# Side-chain replacements in a nanobody designed against the toxin CcdB

The starting design was a 124-residue nanobody (VHH) that sat against β-strands and an adjoining loop of the toxin CcdB from Devosia. All structures and binding outcomes described here were computed, not measured.

Target sequence: MARYDVRSSADGYLYVEVQADILDQLNTRVVIPLMSLDVAPVPAGRLNPIIRVADVPLSLVTQYLAAVRASTLGPVVGSVAHEQDRISLALDMLLKGY

Starting nanobody: QVQLQESGGGLVQAGGSLRLSCATSTHISDNVVMAWFRQAPGKEREFVAVLIPILDKTDYANSVKNRFTISRDNAKNTVYLQMNSLKPEDTAVYYCAAGNRIDDYREEERYDNWGQGTQVTVSS

Predicted complex (target, then binder):
């Protein structure tokens, strides 16, 4: 498991791991869903960057951040590590408001 | 391990149509990336089409765009390649492939399961 990995889920959604790699021994993971623009809430600035996955624009719905058991995550299907700065700013907006 | 078996190949006149089938040994979940590749004699295997259900996405090589359509029927555990307006350049062995990665899906290395191939021959 690595930070910024994209995981699939049996329910058909994509999730970004945002938990630090040093915490890989925990049996839980902190994830944020990537949602299609059809179903995502209206993007709110830095909170919800639009991230392209396989050339498909998806909203990072940062306010839906959740902890899940690692065993419930599907396989790694990709990575958004190249967007790490935008994801970090989104987390800052959620947690710090700036 | 999913087993893949292609069928539906054959000899067809230029301008004709064929539908290839890729039967899978198990249910095709939305997490599975399915693709078609082809290989003409003496050439490298090349990308033809991909279906990425979790993203509701299909994509095609430029050489087949608007002529070929990839689809699936989950009730039959089958992926299809509808090939219309066939040209002699489409003559190749067609392979079905499955993988989990949605990145770099045009690269054959992203696919861990392959069928044995079915021959398509388009005569002029």
């Amino acid at each position: 498991m690595a930070r910024y990995d994209v995981r699939s889920s049996a329910d058909g959604y994509l999730y970004v791991e945002v938990q630090a790699d040093i915490l890989d021994q925990l049996n839980t993971r902190v994830v944020i869903p990537l949602m299609s623009l059809d179903v995502a809430p209206v993007p709110a600035g830095r909170l919800n960057p639009i991230i392209r996955v396989a050339d498909v624009p998806l909203s990072l719905v940062t306010q839906y951040l959740a902890a899940v058991r690692a065993s419930t995550l599907g396989p790694v299907v990709g990575s958004v590590a190249h967007e790490q700065d935008r994801i970090s700013l989104a987390l800052d907006m959620l947690l710090k408001g700036y | 391990q999913v087993q893949l078996q292609e069928s539906g190949g054959g000899l067809v006149q230029a301008g004709g149509s064929l539908r290839l089938s890729c039967a899978t040994s198990t249910h095709i979940s939305d997490n599975v990336v399915m693709a078609w590749f082809r290989q003409a004699p003496g050439k490298e295997r090349e990308f033809v089409a991909v279906l990425i259900p979790i993203l509701d996405k299909t994509d095609y090589a430029n050489s087949v765009k608007n002529r070929f359509t990839i689809s699936r029927d989950n009730a039959k555990n089958t992926v299809y390649l509808q090939m219309n307006s066939l040209k002699p350049e489409d003559t190749a062995v067609y392979y079905c492939a499955a993988g989990n990665r949605i990145d770099d899906y045009r690269e054959e290395e992203r696919y861990d399961n392959w069928g044995q191939g079915t021959q398509v021959t388009v005569s002029s």

Residues are numbered sequentially along each chain, not by an antibody scheme. In CDR1, Asn31 lay against target Ser8 and hydrogen-bonded to the backbone of target Ser9. In CDR2, Ile54 covered target Gly12 and Leu14, Leu55 and Lys57 met target Val56, and Lys57 also hydrogen-bonded to the backbone of target Ala54. In CDR3, Arg101 rested on target Val77 and Tyr105 on target Ala54, while Ile102 contacted target Val53 and Val77 and formed a backbone-to-backbone hydrogen bond with the latter.

All replacements were in the nanobody. Each mutant was compared with its parent sequence, the best design at that point.

## Leu55→Phe/Lys57→Arg/Ile102→Val

Leu55→Phe/Lys57→Arg/Ile102→Val was predicted to weaken binding greatly. The original residues had together engaged target Val53, Ala54, Val56 and Val77. The mutant could not be placed reliably on the target, and no single replacement could be blamed.

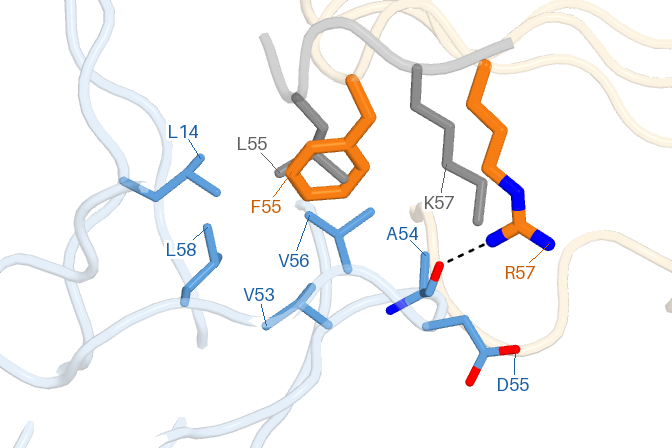
Leu55→Phe/Lys57→Arg is shown with old side chains in gray, new ones in orange, and target Leu14, Val53, Ala54, Asp55, Val56 and Leu58 in blue. Each close-up shows one of several predicted models, with close polar atoms joined by dashes; a bond that most other predictions lack is treated as absent in the text.

## Leu55→Arg

With Leu55→Arg, predicted affinity was far lower. Leucine had rested on target Val56, whereas the mutant had no dependable binding mode. A charged group is probably costly to bury against this nonpolar surface.

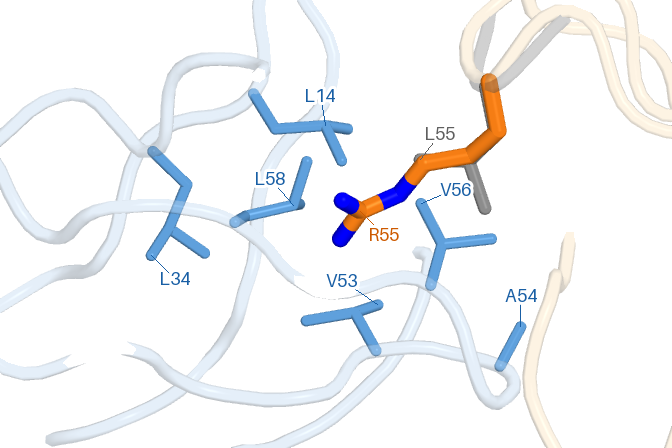
Leu55→Arg is overlaid on the parent's pose, beside target Leu14, Leu34, Val53, Ala54, Val56 and Leu58.

## Asp103→Leu

Asp103→Leu was strongly disfavored by the calculation. Aspartate had only grazed target Val77 and Gly78, yet no convincing complex emerged without it. Those marginal contacts did not explain the loss.

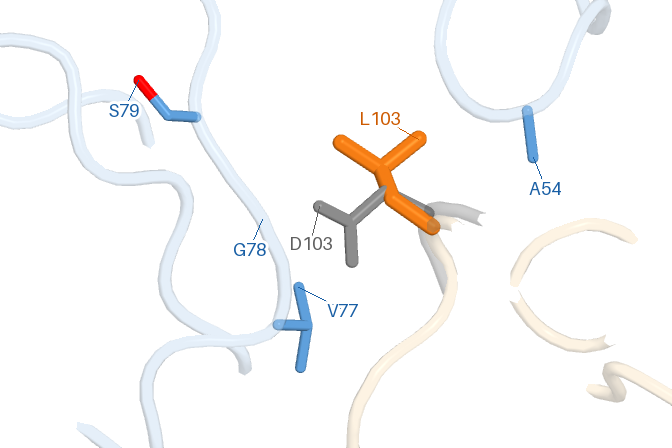
Asp103→Leu is shown with target Ala54, Val77, Gly78 and Ser79.

## Ile52→Pro

Ile52→Pro came out far behind in the prediction. Isoleucine had scarcely reached target Ala54, and the mutant's placement was uncertain. Proline restricts the backbone and lacks an amide hydrogen, so it may have distorted CDR2.

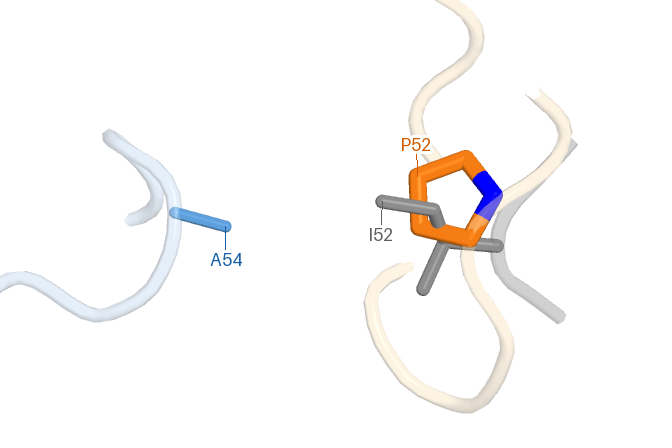
Ile52→Pro appears beside target Ala54.

## Asn100→Ile

The modelled interface improved with Asn100→Ile. Asparagine had only brushed target Pro75 and Val77, whereas isoleucine settled against Pro75, plausibly giving its ring a better nonpolar partner. This mutant became the parent sequence.

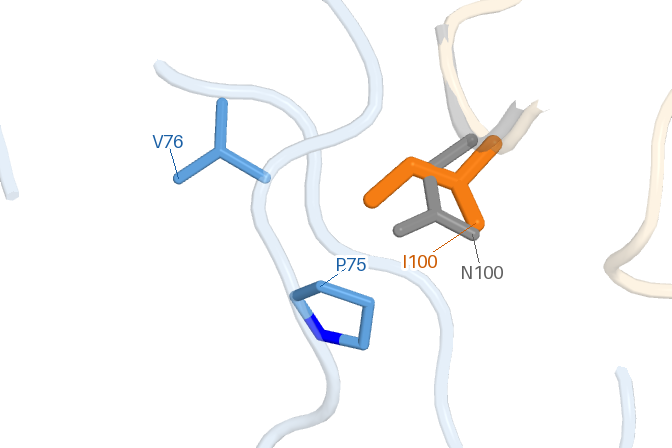
Asn100→Ile is shown with target Pro75 and Val76.

## Leu55→Tyr

Leu55→Tyr sharply lowered predicted affinity. In the new parent sequence, leucine contacted target Val53 as well as Val56, but tyrosine yielded no trustworthy pose. Its ring and hydroxyl may have been too bulky or too polar for this patch.

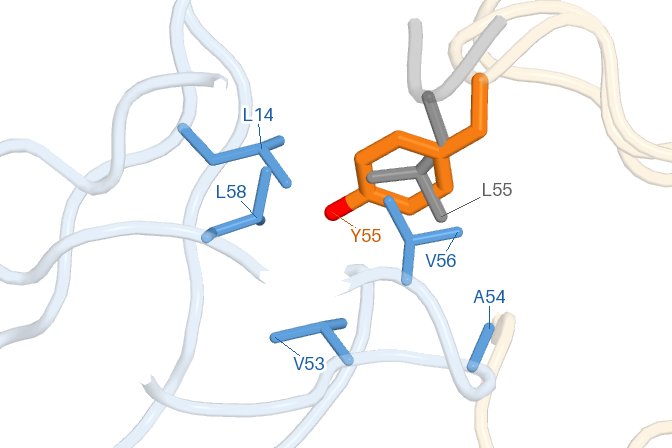
Leu55→Tyr is drawn among target Leu14, Val53, Ala54, Val56 and Leu58.

## Val32→Thr/Asp56→Arg/Thr58→Ile

Val32→Thr/Asp56→Arg/Thr58→Ile was predicted to strengthen binding. Nanobody Asp56 had made no lasting contact, but arginine hydrogen-bonded to target Ser36 and formed a salt bridge with target Asp38. Nanobody positions 32 and 58 had no persistent target contact before or after. The long, positive side chain was thus the likeliest contributor, although it was not tested alone. All three replacements were carried forward.

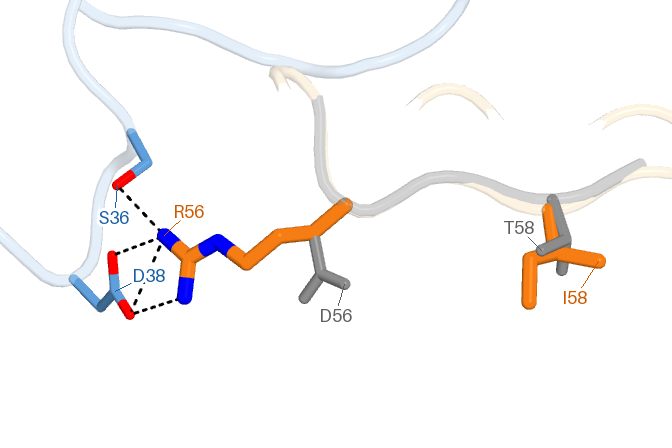
Asp56→Arg/Thr58→Ile is shown with target Ser36 and Asp38.

## Ile102→Leu

Ile102→Leu came out ahead in the prediction. Leucine kept the contacts with target Val53 and Val77, including the backbone hydrogen bond, and additionally reached target Leu14. Because these residues are isomers, the gain probably reflected shape, with leucine branching farther from the backbone. The replacement joined the parent sequence.

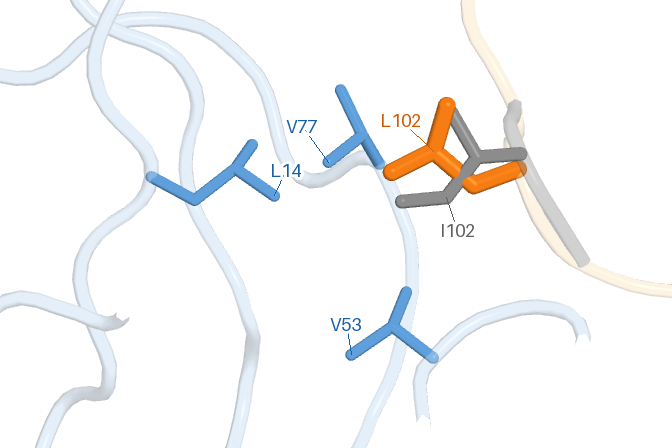
Ile102→Leu appears with target Leu14, Val53 and Val77.

## Leu55→Pro

With Leu55→Pro, the modelled interface deteriorated. Proline touched the same target residues that leucine did by this stage: Val53, Val56 and Leu58. However, nanobody Arg56 lost its bonds to target Ser36 and Asp38, while nanobody Lys57 gained a salt bridge with target Asp55. Proline may have reshaped the loop at its neighbor's expense.

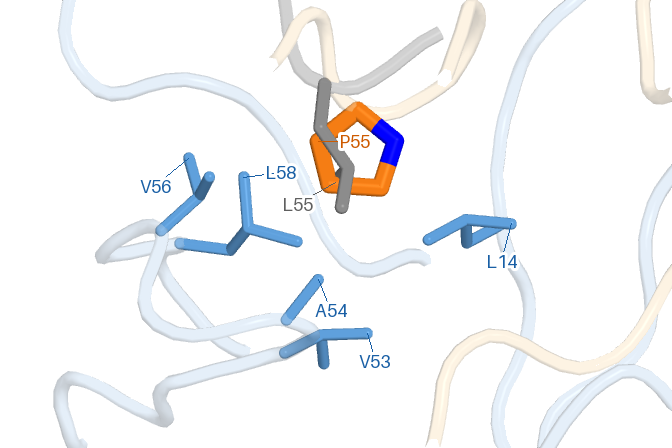
Leu55→Pro is shown against target Leu14, Val53, Ala54, Val56 and Leu58.

## Arg56→Tyr/Leu102→Met/Tyr105→Phe

Arg56→Tyr/Leu102→Met/Tyr105→Phe was disfavored by the calculation. Nanobody Tyr56 gave up the bonds to target Ser36 and Asp38, and Met102 held target Val53 and Val77 but not Leu14. Phenylalanine, like tyrosine before it, rested on target Ala54. Nanobody Asn31 also lost its hydrogen bond to target Ser9. Any of these changes could have contributed.

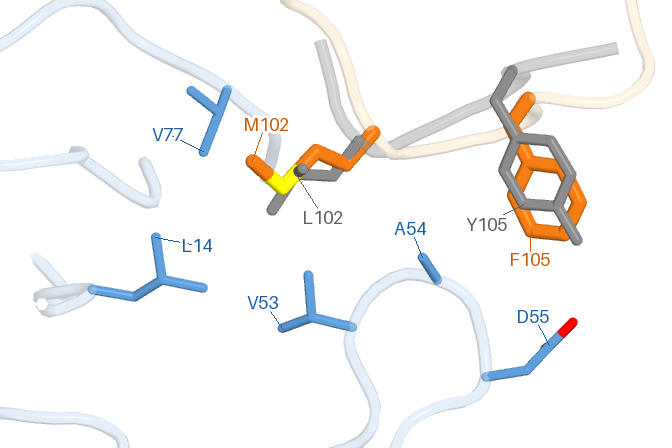
Leu102→Met/Tyr105→Phe is drawn with target Leu14, Val53, Ala54, Asp55 and Val77.

## Arg101→Ile

Arg101→Ile left predicted affinity essentially unchanged. Both side chains lay against target Val77, and nanobody Asp103 gained a hydrogen bond to the backbone of target Ala54. Arginine's hydrocarbon stem may therefore have mattered more than its charge. The parent sequence was retained.

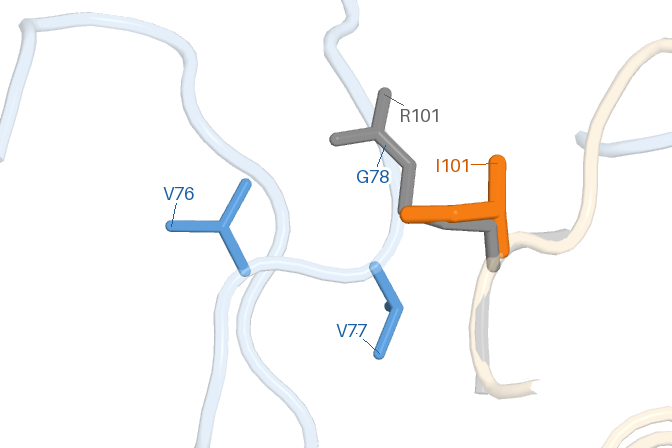
Arg101→Ile appears beside target Val76, Val77 and Gly78.

## Ile54→Val/Ile100→Val/Arg101→Asp

For Ile54→Val/Ile100→Val/Arg101→Asp, predicted affinity was much lower. Nanobody Val54 kept target Leu14 but lost Gly12. Nanobody Val100 left target Pro75 and merely skimmed target Val76 and Val77, and the new aspartate hardly reached that same Val77. Shortening all three side chains apparently thinned the nonpolar packing, although their effects could not be separated.

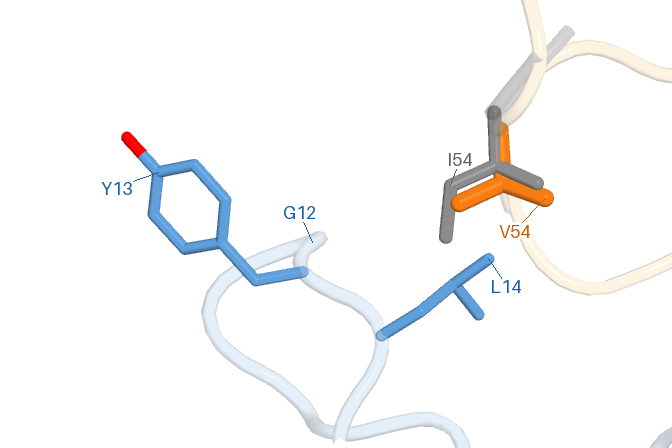
Ile54→Val is shown with target Gly12, Tyr13 and Leu14.

## Tyr105→Pro

Tyr105→Pro was predicted to weaken binding. The aromatic ring had covered target Ala54, whereas proline made no sustained contact. Lost packing, perhaps together with a constrained CDR3 backbone, was the likely cause.

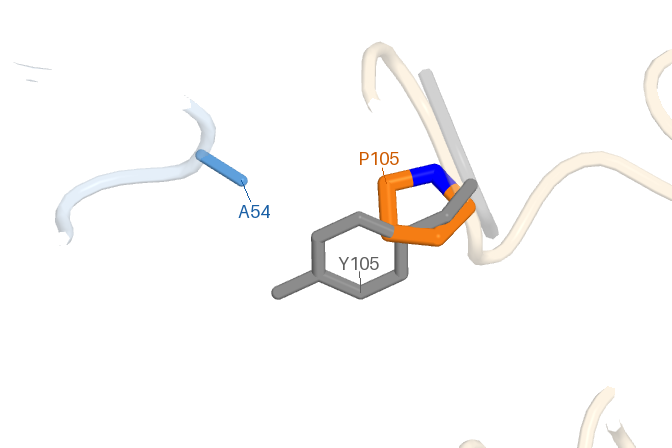
Tyr105→Pro is drawn next to target Ala54.

## Lys57→Val

Lys57→Val fell behind the parent sequence in the prediction. Lysine had hydrogen-bonded to the backbone of target Ala54 and lain along target Val56, but valine made only glancing contact with either. The position seemed to need both reach and a hydrogen-bond donor.

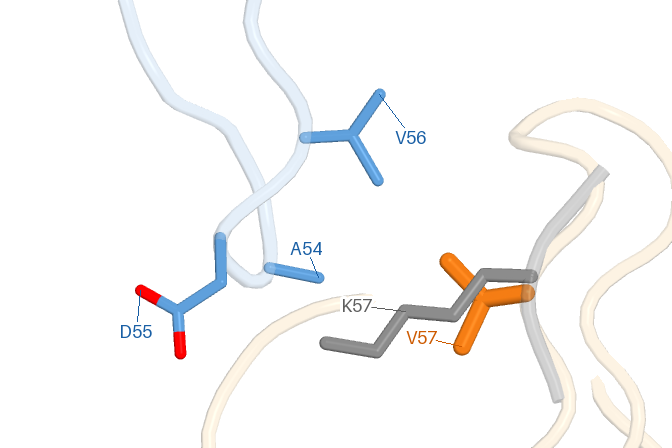
Lys57→Val is shown with target Ala54, Asp55 and Val56.

## Ile54→Met/Leu55→Val/Ile100→Leu

Ile54→Met/Leu55→Val/Ile100→Leu lowered predicted affinity. Methionine still covered target Gly12 and Leu14, and the new leucine still met target Pro75. Nanobody Val55, however, kept target Val56 while losing Val53 and Leu58, and nanobody Asn31 lost its bond to target Ser9. The shorter side chain at position 55 was a plausible but unproven cause.

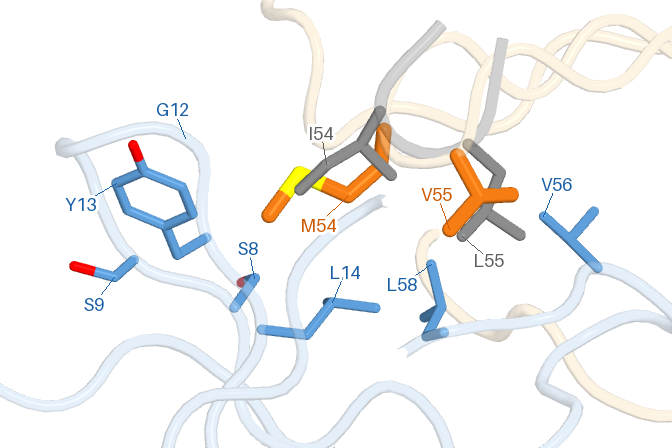
Ile54→Met/Leu55→Val appears with target Ser8, Ser9, Gly12, Tyr13, Leu14, Val56 and Leu58.

## Leu55→Phe/Arg56→Asn/Leu102→Val

With Leu55→Phe/Arg56→Asn/Leu102→Val, the modelled interface deteriorated severely. Phenylalanine added target Leu14 and Ala54 to leucine's contacts, but asparagine lost the bonds to target Ser36 and Asp38. Valine kept the backbone bond to target Val77 while trading packing on target Leu14, Val53 and Val77 for Ala54.

Elsewhere, CDR3 gained contacts with target Val76 and Gly78, nanobody Asn31 lost its bond to target Ser9, and nanobody Ile54 left target Gly12. The nanobody appeared to have shifted, and the new contacts evidently did not compensate.

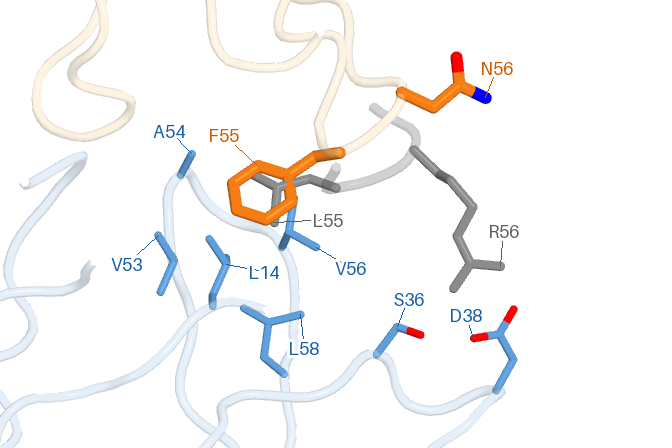
Leu55→Phe/Arg56→Asn is shown with target Leu14, Ser36, Asp38, Val53, Ala54, Val56 and Leu58.

## Val32→Thr/Asp56→Arg/Thr58→Ile/Asn100→Ile/Ile102→Leu

The best design overall combined these five replacements. It came out far ahead of the starting nanobody in the prediction, and its interface was modelled with confidence.

Final nanobody: QVQLQESGGGLVQAGGSLRLSCATSTHISDNTVMAWFRQAPGKEREFVAVLIPILRKIDYANSVKNRFTISRDNAKNTVYLQMNSLKPEDTAVYYCAAGIRLDDYREEERYDNWGQGTQVTVSS

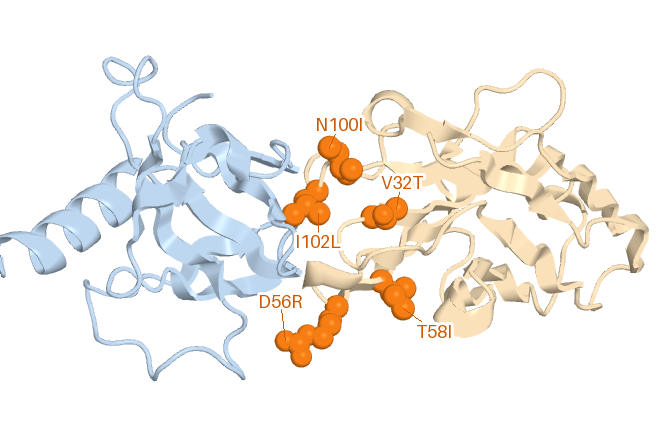
The final complex is shown with the target in pale blue, the nanobody in pale orange, and side chains that differ from the start as orange spheres.

## What the predictions favored against CcdB

The predictions favored well-fitted aliphatic side chains on the target's nonpolar strands: nanobody Leu55 against target Val53, Val56 and Leu58, and nanobody Leu102 against target Leu14, Val53 and Val77, with its backbone bonded to Val77. Around them, nanobody Ile54 covered target Gly12 and Leu14, Ile100 met target Pro75, and an aromatic ring at 105 covered target Ala54. Nanobody position 101 accepted arginine or isoleucine.

Polar contacts came from hydrogen-bonding side chains on the nanobody: Arg56 reaching target Ser36 and Asp38, Lys57 reaching the backbone of target Ala54, and Asn31 reaching that of target Ser9.

The calculation disfavored every mutant that replaced nanobody Leu55, especially those with a charged or aromatic residue there. It also argued against proline at nanobody positions 52, 55 and 105, against shortening the contact side chains, and against leucine in place of Asp103, even though that aspartate made little direct contact.